User: How does this antibody Fv sit on its target, a response regulator transcription factor from unclassified Chloroflexota?

Target: MAMALDVAIPVVDPYGSVFRLLRSVELPFSLFRVEDTSEIAADAPFAILSSYGKADAAAVEELAGRVPTVVYAVQVRANEPAPLMRAMAYVSDRMPVGLIRDVIVSALSRASV

Starting design: VH: QVQLQESGPGLVKPSETLSLTCTVSGFSISKSNVHWVRQAPGKGLEWLGVIRSNGKTKYNTPFTSRLTISVDTSKNQFSLKLSSVTAADTAVYYCAREAVFALAHWGQGTLVTVSS VL: EIVLTQSPDFQSVTPKEKVTITCRASQSADGGLHWYQQKPDQSPKLLIKHVSISASGIPSRFSGSGSGTDFTLTINSLEAEDAATYYCQQSPSGSWTFGQGTKLEIK

Folding the sequences together gives this model.
Amino acid sequence: MAMALDVAIPVVDPYGSVFRLLRSVELPFSLFRVEDTSEIAADAPFAILSSYGKADAAAVEELAGRVPTVVYAVQVRANEPAPLMRAMAYVSDRMPVGLIRDVIVSALSRASV
Amino acid sequence: QVQLQESGPGLVKPSETLSLTCTVSGFSISKSNVHWVRQAPGKGLEWLGVIRSNGKTKYNTPFTSRLTISVDTSKNQFSLKLSSVTAADTAVYYCAREAVFALAHWGQGTLVTVSS
Amino acid sequence: EIVLTQSPDFQSVTPKEKVTITCRASQSADGGLHWYQQKPDQSPKLLIKHVSISASGIPSRFSGSGSGTDFTLTINSLEAEDAATYYCQQSPSGSWTFGQGTKLEIK
């Protein structure tokens, strides 16, 4: 039985694939999906940003520069990690589910202090 | 401590522009999204639009040609203008502050009557 | 646009009873479903955010549940002050939308 935190975390995901994958990770907090970074106000406490390729680098720089952010990448043919100078962490669908969970939970804990 | 207060004329003539101001305190408007919602007498809530912390707006589809939402950060004020009003625009108008995609803080509302 | 349909439109209820209000979305709300209470001549008040998270200061008798397109607000022991109109609301998909409302009255 997972212990839930009383917080909801936005997942920026225009295609929905990352959002669906994250629901299976059994995170101890609620998720909701948004379509783009412009929907996230600067006072949001944390965000998860989907990445489907190198074209997402501008979104990473913009969002992570103002909101504590973890990037979740879906492995695609041209999908290579962008420099994550501002993001707190990078996870991908190639990682074990337990490691994805641990990285995201650790990042949220650090952002909350 | 967060407060929002709507103000403006209570009576507007048909075909004119409805203009309202929302004065806010207890939060930084450059870091928050602020919404306008209205409610016709005896009816449900209707979302009008949002101005986001980055200054961009999004309007509910029926209002895109008539609605303007703006902000004056130096005065901690948001504004709503609705052009070409009719009796159907008679409603209580609310401004509301978004907190994590929910409308956590609401003004008290101001009734605007459109009548000749 | 996501259309939200509430049931029932109106309910006359007895104090201490369990009350259930439903909200059905025309497509998945993806966790962006919220509930508001509005008493006569008052502003709406946020009750439940993101399906199941209580807003600050909300009594524990209010709870939310659901997923996908089907959502429920539950009042587990109705108090007289709970007589109000209740709205579900979805965000951020497209335009933000409200359900048509459910009015609760005390018998």
């Amino acid at each position: 039985m997972a212990m839930a935190l009383d917080v909801a975390i936005p997942v920026v995901d225009p295609y929905g694939s990352v959002f669906r994958l994250l629901r299976s990770v059994e995170l101890p907090f609620s998720l909701f999906r948004v379509e783009d970074t412009s929907e996230i106000a600067a006072d949001a406490p944390f965000a998860i940003l989907s990445s489907y390729g190198k074209a997402d680098a501008a979104a990473v720089e913009e969002l992570a520069g103002r909101v504590p952010t973890v990037v979740y990448a879906v492995q695609v043919r041209a999908n290579e990690p962008a420099p994550l100078m501002r993001a707190m962490a990078y996870v991908s669908d190639r990682m074990p589910v337990g490691l994805i969970r641990d990285v995201i939970v650790s990042a949220l804990s650090r952002a909350s202090v | 401590q967060v407060q929002l207060q709507e103000s403006g004329p209570g009576l507007v003539k048909p075909s004119e522009t409805l203009s309202l101001t929302c004065t806010v305190s207890g939060f930084s408007i450059s870091k928050s999204n602020v919404h306008w919602v209205r409610q016709a007498p005896g009816k449900g809530l209707e979302w009008l639009g949002v101005i986001r912390s980055n200054g961009k707006t999004k309007y509910n589809t029926p209002f895109t040609s008539r609605l303007t939402i703006s902000v004056d950060t130096s005065k901690n004020q948001f504004s709503l203008k609705l052009s070409s009003v009719t009796a159907a625009d008679t409603a209580v108008y609310y401004c509301a502050r978004e907190a994590v995609f929910a409308l956590a803080h609401w003004g008290q509302g101001t009734l605007v009557t459109v009548s000749s | 646009e996501i259309v939200l349909t509430q049931s029932p439109d109106f309910q006359s209820v007895t104090p201490k009873e369990k009350v259930t209000i439903t909200c059905r979305a025309s497509q998945s709300a993806d966790g962006g479903l919220h509930w508001y209470q509005q008493k006569p001549d008052q502003s709406p008040k946020l009750l439940i955010k993101h399906v199941s998270i209580s807003a600050s200061g909300i009594p524990s008798r209010f709870s939310g549940s659901g997923s996908g397109t089907d959502f429920t607000l539950t009042i587990n022991s109705l108090e007289a002050e709970d007589a109000a109109t209740y709205y579900c609301q979805q965000s951020p998909s497209g335009s933000w939308t409200f359900g048509q409302g459910t009015k609760l009255e005390i018998k």

Model: All structures and binding outcomes here are computed predictions, not measurements. HC and LC mark the binder's heavy and light chains, each numbered sequentially.

In CDR-H3, HC F101 nestles among target P10, F32, V34, E39 and I40, HC V100 touches target F32, and HC R97 forms a salt bridge with target D43. HC R52 rests against target E39. LC D30 pairs with target R33, LC H50 and I53 together cover target D6 to A8 and F32, and LC P92 meets target V34 and E39.

User: Does the binder attach better after LC D30W?

Model: No, it is predicted to attach less well. The CDR-L1 aspartate lies against target F19 and holds target R33 through a salt bridge and a backbone hydrogen bond. The mutant has no reliable pose, but tryptophan's lack of charge is a plausible cause.

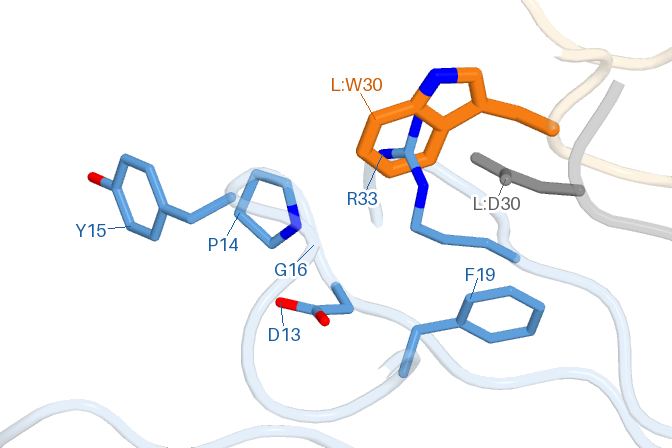
LC D30W overlaid on the earlier pose, with the old side chain gray, the new one orange, and target residues, including F19 and R33, blue. Each close-up shows one of several predicted models, with close polar atoms joined by dashes; the text goes by what most predictions agree on, which may be fewer bonds.

User: Does the HC K31H mutant lose affinity?

Model: Yes, predicted affinity falls. This CDR-H1 lysine only grazes the target loop at A41 to D43. The mutant cannot be placed confidently, and such faint contacts do not explain the loss.

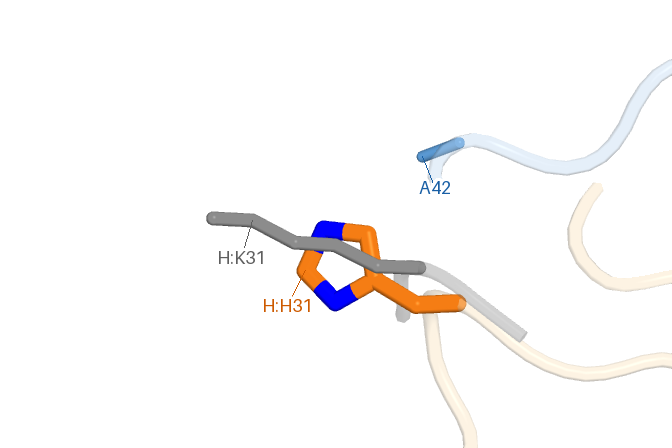
HC K31H beside target A42.

User: What happens to binding with HC R52K?

Model: Modelled binding decreases. The CDR-H2 arginine leans on target E39 in a helix, whereas the mutant's placement is uncertain. Lysine is also positive, so charge alone seems insufficient here.

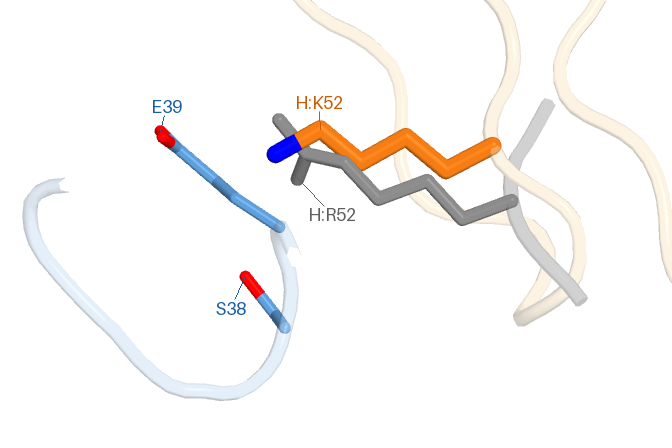
HC R52K with target S38 and E39.

User: Which way does HC N33W shift affinity?

Model: Downward, in the prediction. The CDR-H1 asparagine brushes target E39 and A41. No dependable pose emerges for tryptophan, which may be a poor substitute for a small polar group.

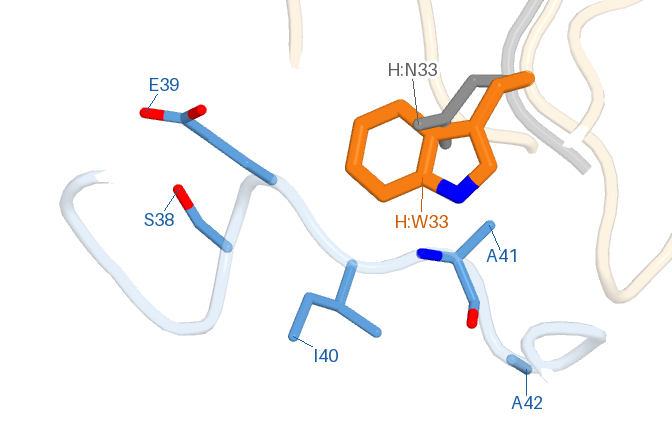
HC N33W overlaid on the earlier pose, near target S38 to A42.

User: Is the binder improved by HC K31Y?

Model: It appears not; computed binding worsens. Lysine's light touch on target A41 to D43 gives way to an uncertain pose. As with histidine, an aromatic ring may be ill suited beside this loop.

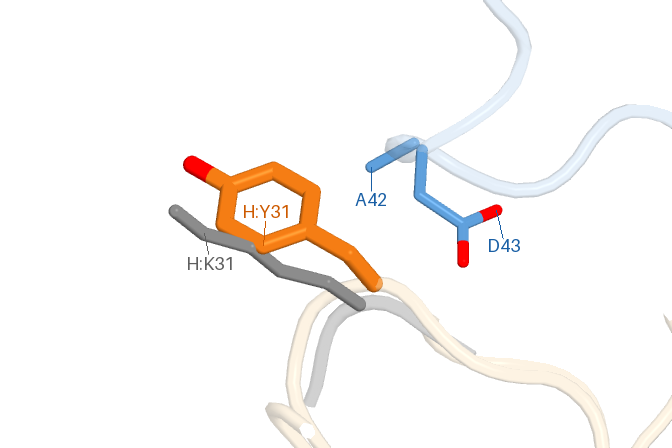
HC K31Y overlaid on the earlier pose, beside target A42 and D43.

User: Does LC H50Y make it attach better?

Model: No, weaker attachment is expected. The CDR-L2 histidine sits against target A8 and F32. Tyrosine's larger ring might fit less well there, though the mutant gives no trustworthy pose to check.

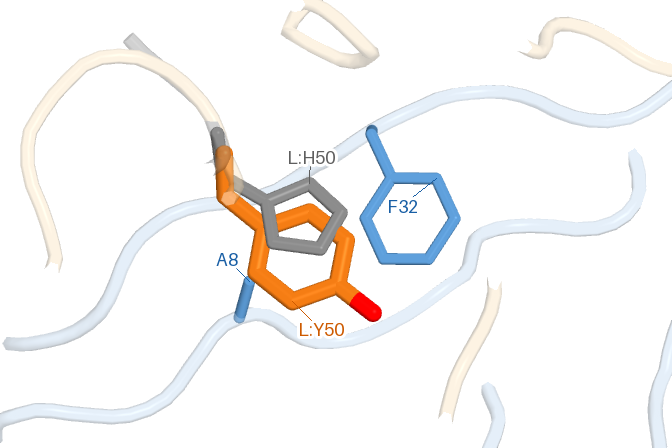
LC H50Y with target A8 and F32.

User: Does HC N33D cost affinity?

Model: Yes, a loss is predicted. Asparagine lightly contacts target E39 and A41, while the mutant's position is unresolved. Aspartate is similar in size, which suggests that losing the amide's hydrogen bond donor, or adding negative charge near target E39, matters.

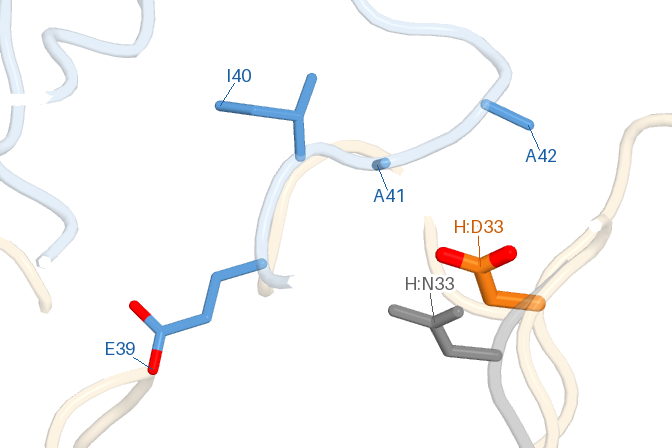
HC N33D alongside target E39 to A42.

User: What does LC D30Q do to binding?

Model: Predicted binding decreases, with no reliable pose. Glutamine is polar but cannot reproduce the salt bridge to target R33. Together with the tryptophan mutant, this points to a need for negative charge.

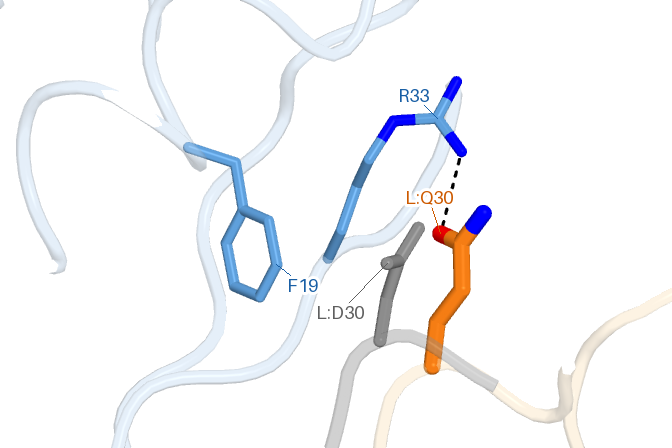
LC D30Q with target F19 and R33.

User: In which direction does HC R52Y move affinity?

Model: Upward; predicted affinity rises sharply, and this mutant becomes the current lead. Where arginine only rests on target E39, tyrosine lies against target S38 and E39 and hydrogen bonds to the latter.

Elsewhere, HC K31 and S53 gain hydrogen bonds to the backbone of target A42, and HC K58 gains a salt bridge with target E39. A rigid ring tipped with a hydroxyl may seat this helix better than flexible arginine or lysine, letting its neighbours engage.

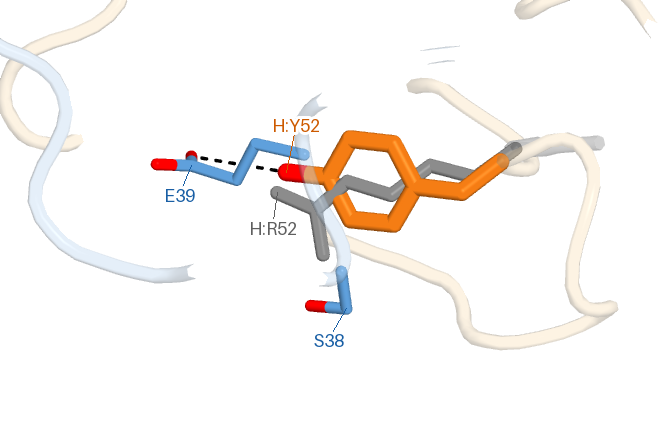
HC R52Y with target S38 and E39.

User: Is the current lead improved by HC R97H?

Model: It appears not; modelled binding is about the same, so arginine stays. Its salt bridge with target D43 dwindles to a glancing contact with histidine, suggesting that this charge pair contributes little overall.

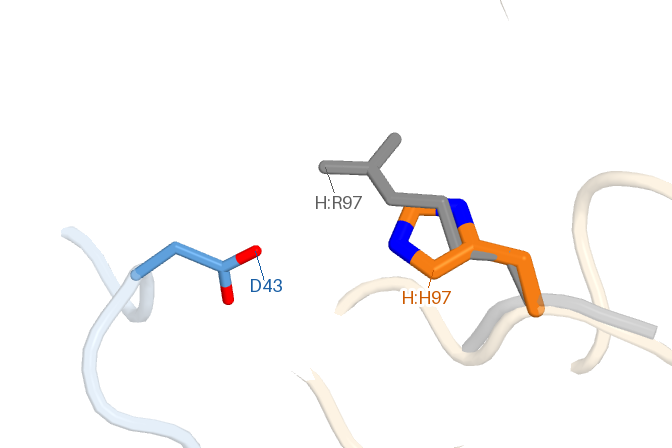
HC R97H beside target D43.

User: Does it attach better with LC H50T?

Model: No, it is predicted to attach less well than the current lead. Threonine still touches target A8 and F32, so the contacts do not explain the drop. With tyrosine also unfavourable, histidine's particular size and shape may matter.

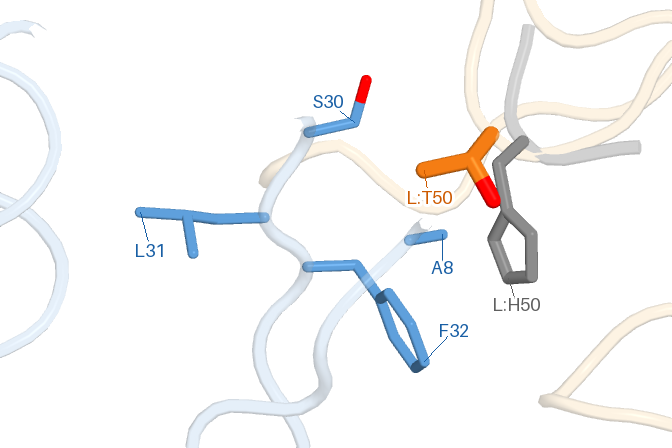
LC H50T with target A8 and S30 to F32.

User: Does the HC N33V mutant lose affinity?

Model: Yes, the predicted loss is large. In the current lead, asparagine hydrogen bonds to the backbone of target E39 and rests against target A41. The mutant cannot be placed reliably. Valine's side chain cannot make that bond, and a compact donor is plausibly what tryptophan and aspartate also fail to supply.

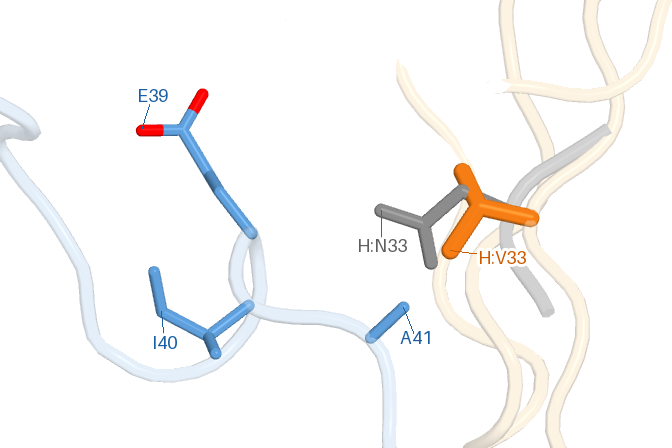
HC N33V overlaid on the earlier pose, near target E39, I40 and A41.

User: What happens to binding with LC I53L?

Model: Computed binding stays put, and isoleucine is kept. Both side chains cover target D6, V7 and A8, so this loop seems indifferent to where the aliphatic chain branches.

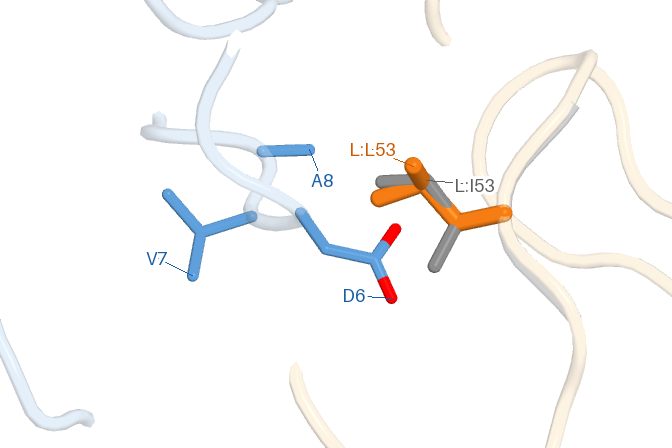
LC I53L against target D6, V7 and A8.

User: Which way does HC A99Y shift affinity?

Model: Upward; affinity is predicted to rise, making this the current lead. The CDR-H3 alanine has no consistent target contact, whereas tyrosine reaches target V7 and D43. HC S53 also gains contact with target A41, HC V100 meets target V7, and LC K49 hydrogen bonds to the backbone of target D6. The larger ring probably fills unused space between the target's loops.

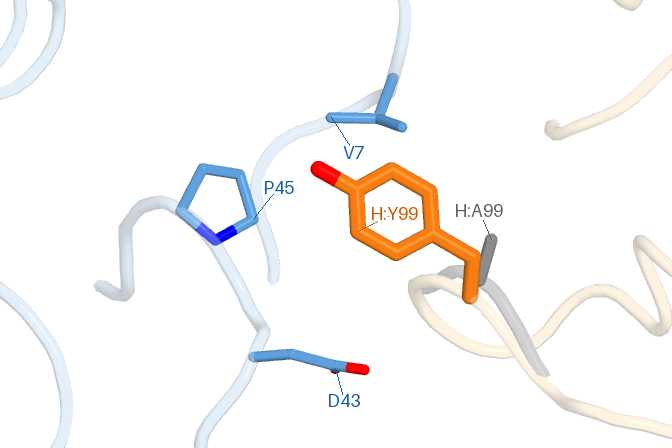
HC A99Y with target V7, D43 and P45.

User: Is the binder improved by LC G31F?

Model: It appears so; predicted binding strengthens, and the mutation joins the current lead. The CDR-L1 glycine skims target L31 and F32, and phenylalanine only skims the latter, so direct contacts do not explain the gain.

Elsewhere, HC N54 now meets target S38 and HC V100 meets target P45, while LC I53 loses target A8. The benefit may come from a small shift in how the Fv sits.

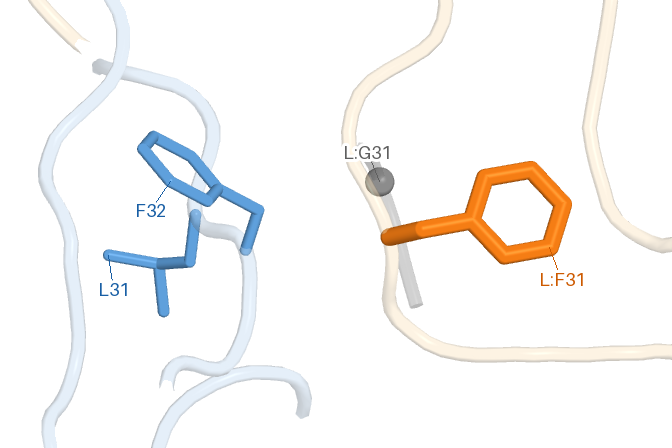
LC G31F near target L31 and F32.

User: In this background, does LC I53L make it attach better?

Model: No, predicted attachment is about as before, so isoleucine stays. Either residue now lies against target D6 and V7, again suggesting that they are interchangeable.

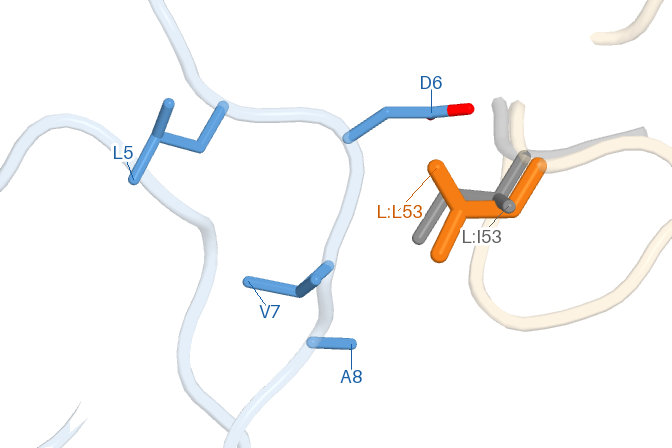
LC I53L with target L5 to A8.

User: Does the HC K31D mutant lose affinity?

Model: No, modelled affinity is preserved, and the current lead keeps lysine. Aspartate gives up packing against target A42 but retains the main-chain hydrogen bonds to target A42 and D43. Those bonds need no particular charge, which may explain why reversal is tolerated. The unfavourable rings at this position belong to the starting background, so the comparison is indirect.

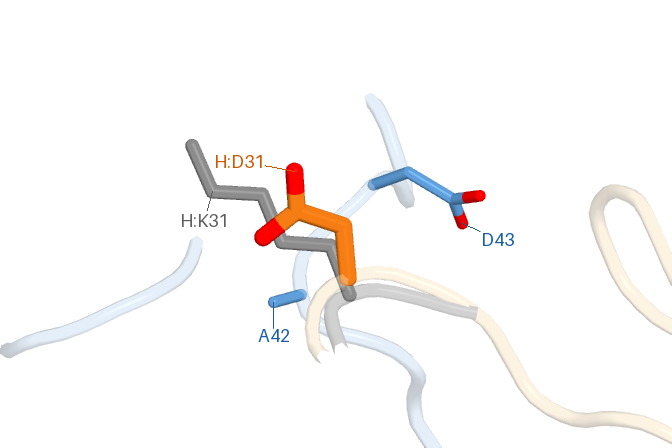
HC K31D beside target A42 and D43.

User: Which design is best overall?

Model: The one combining HC R52Y, HC A99Y and LC G31F. It is predicted to bind far better than the start, with a confidently modelled interface.

Its sequence: VH: QVQLQESGPGLVKPSETLSLTCTVSGFSISKSNVHWVRQAPGKGLEWLGVIYSNGKTKYNTPFTSRLTISVDTSKNQFSLKLSSVTAADTAVYYCAREYVFALAHWGQGTLVTVSS VL: EIVLTQSPDFQSVTPKEKVTITCRASQSADFGLHWYQQKPDQSPKLLIKHVSISASGIPSRFSGSGSGTDFTLTINSLEAEDAATYYCQQSPSGSWTFGQGTKLEIK

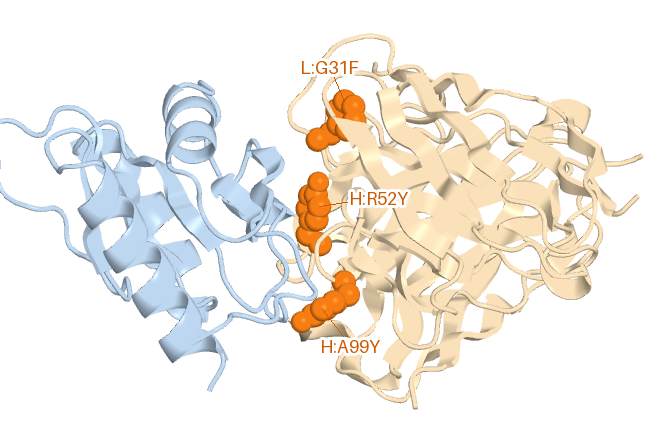
The whole complex, with the target pale blue, the binder pale orange, and the side chains of HC Y52, HC Y99 and LC F31 as orange spheres.

User: What does this target want from a binder?

Model: The predictions favor tyrosine at HC 52, against helical target S38 and E39, and at HC 99, against target D43 and P45 in the final complex. HC Y52 no longer shows its hydrogen bond there, so packing may be its more lasting role. Phenylalanine is favored over glycine at LC 31, possibly indirectly. HC V100, HC F101 and LC P92 cover the hydrophobic strand around target F32 and V34, though no mutant tests them.

Among polar residues, the predictions favor asparagine at HC 33 for the backbone of target E39, aspartate at LC 30 for target R33, and histidine at LC 50 against target A8 and F32. They tolerate histidine at HC 97, leucine at LC 53 and aspartate at HC 31.

They argue against uncharged replacements at LC 30, lysine at HC 52, tyrosine or threonine at LC 50, and, at least in the starting design, histidine or tyrosine at HC 31. At HC 33, they disfavor tryptophan, aspartate and valine.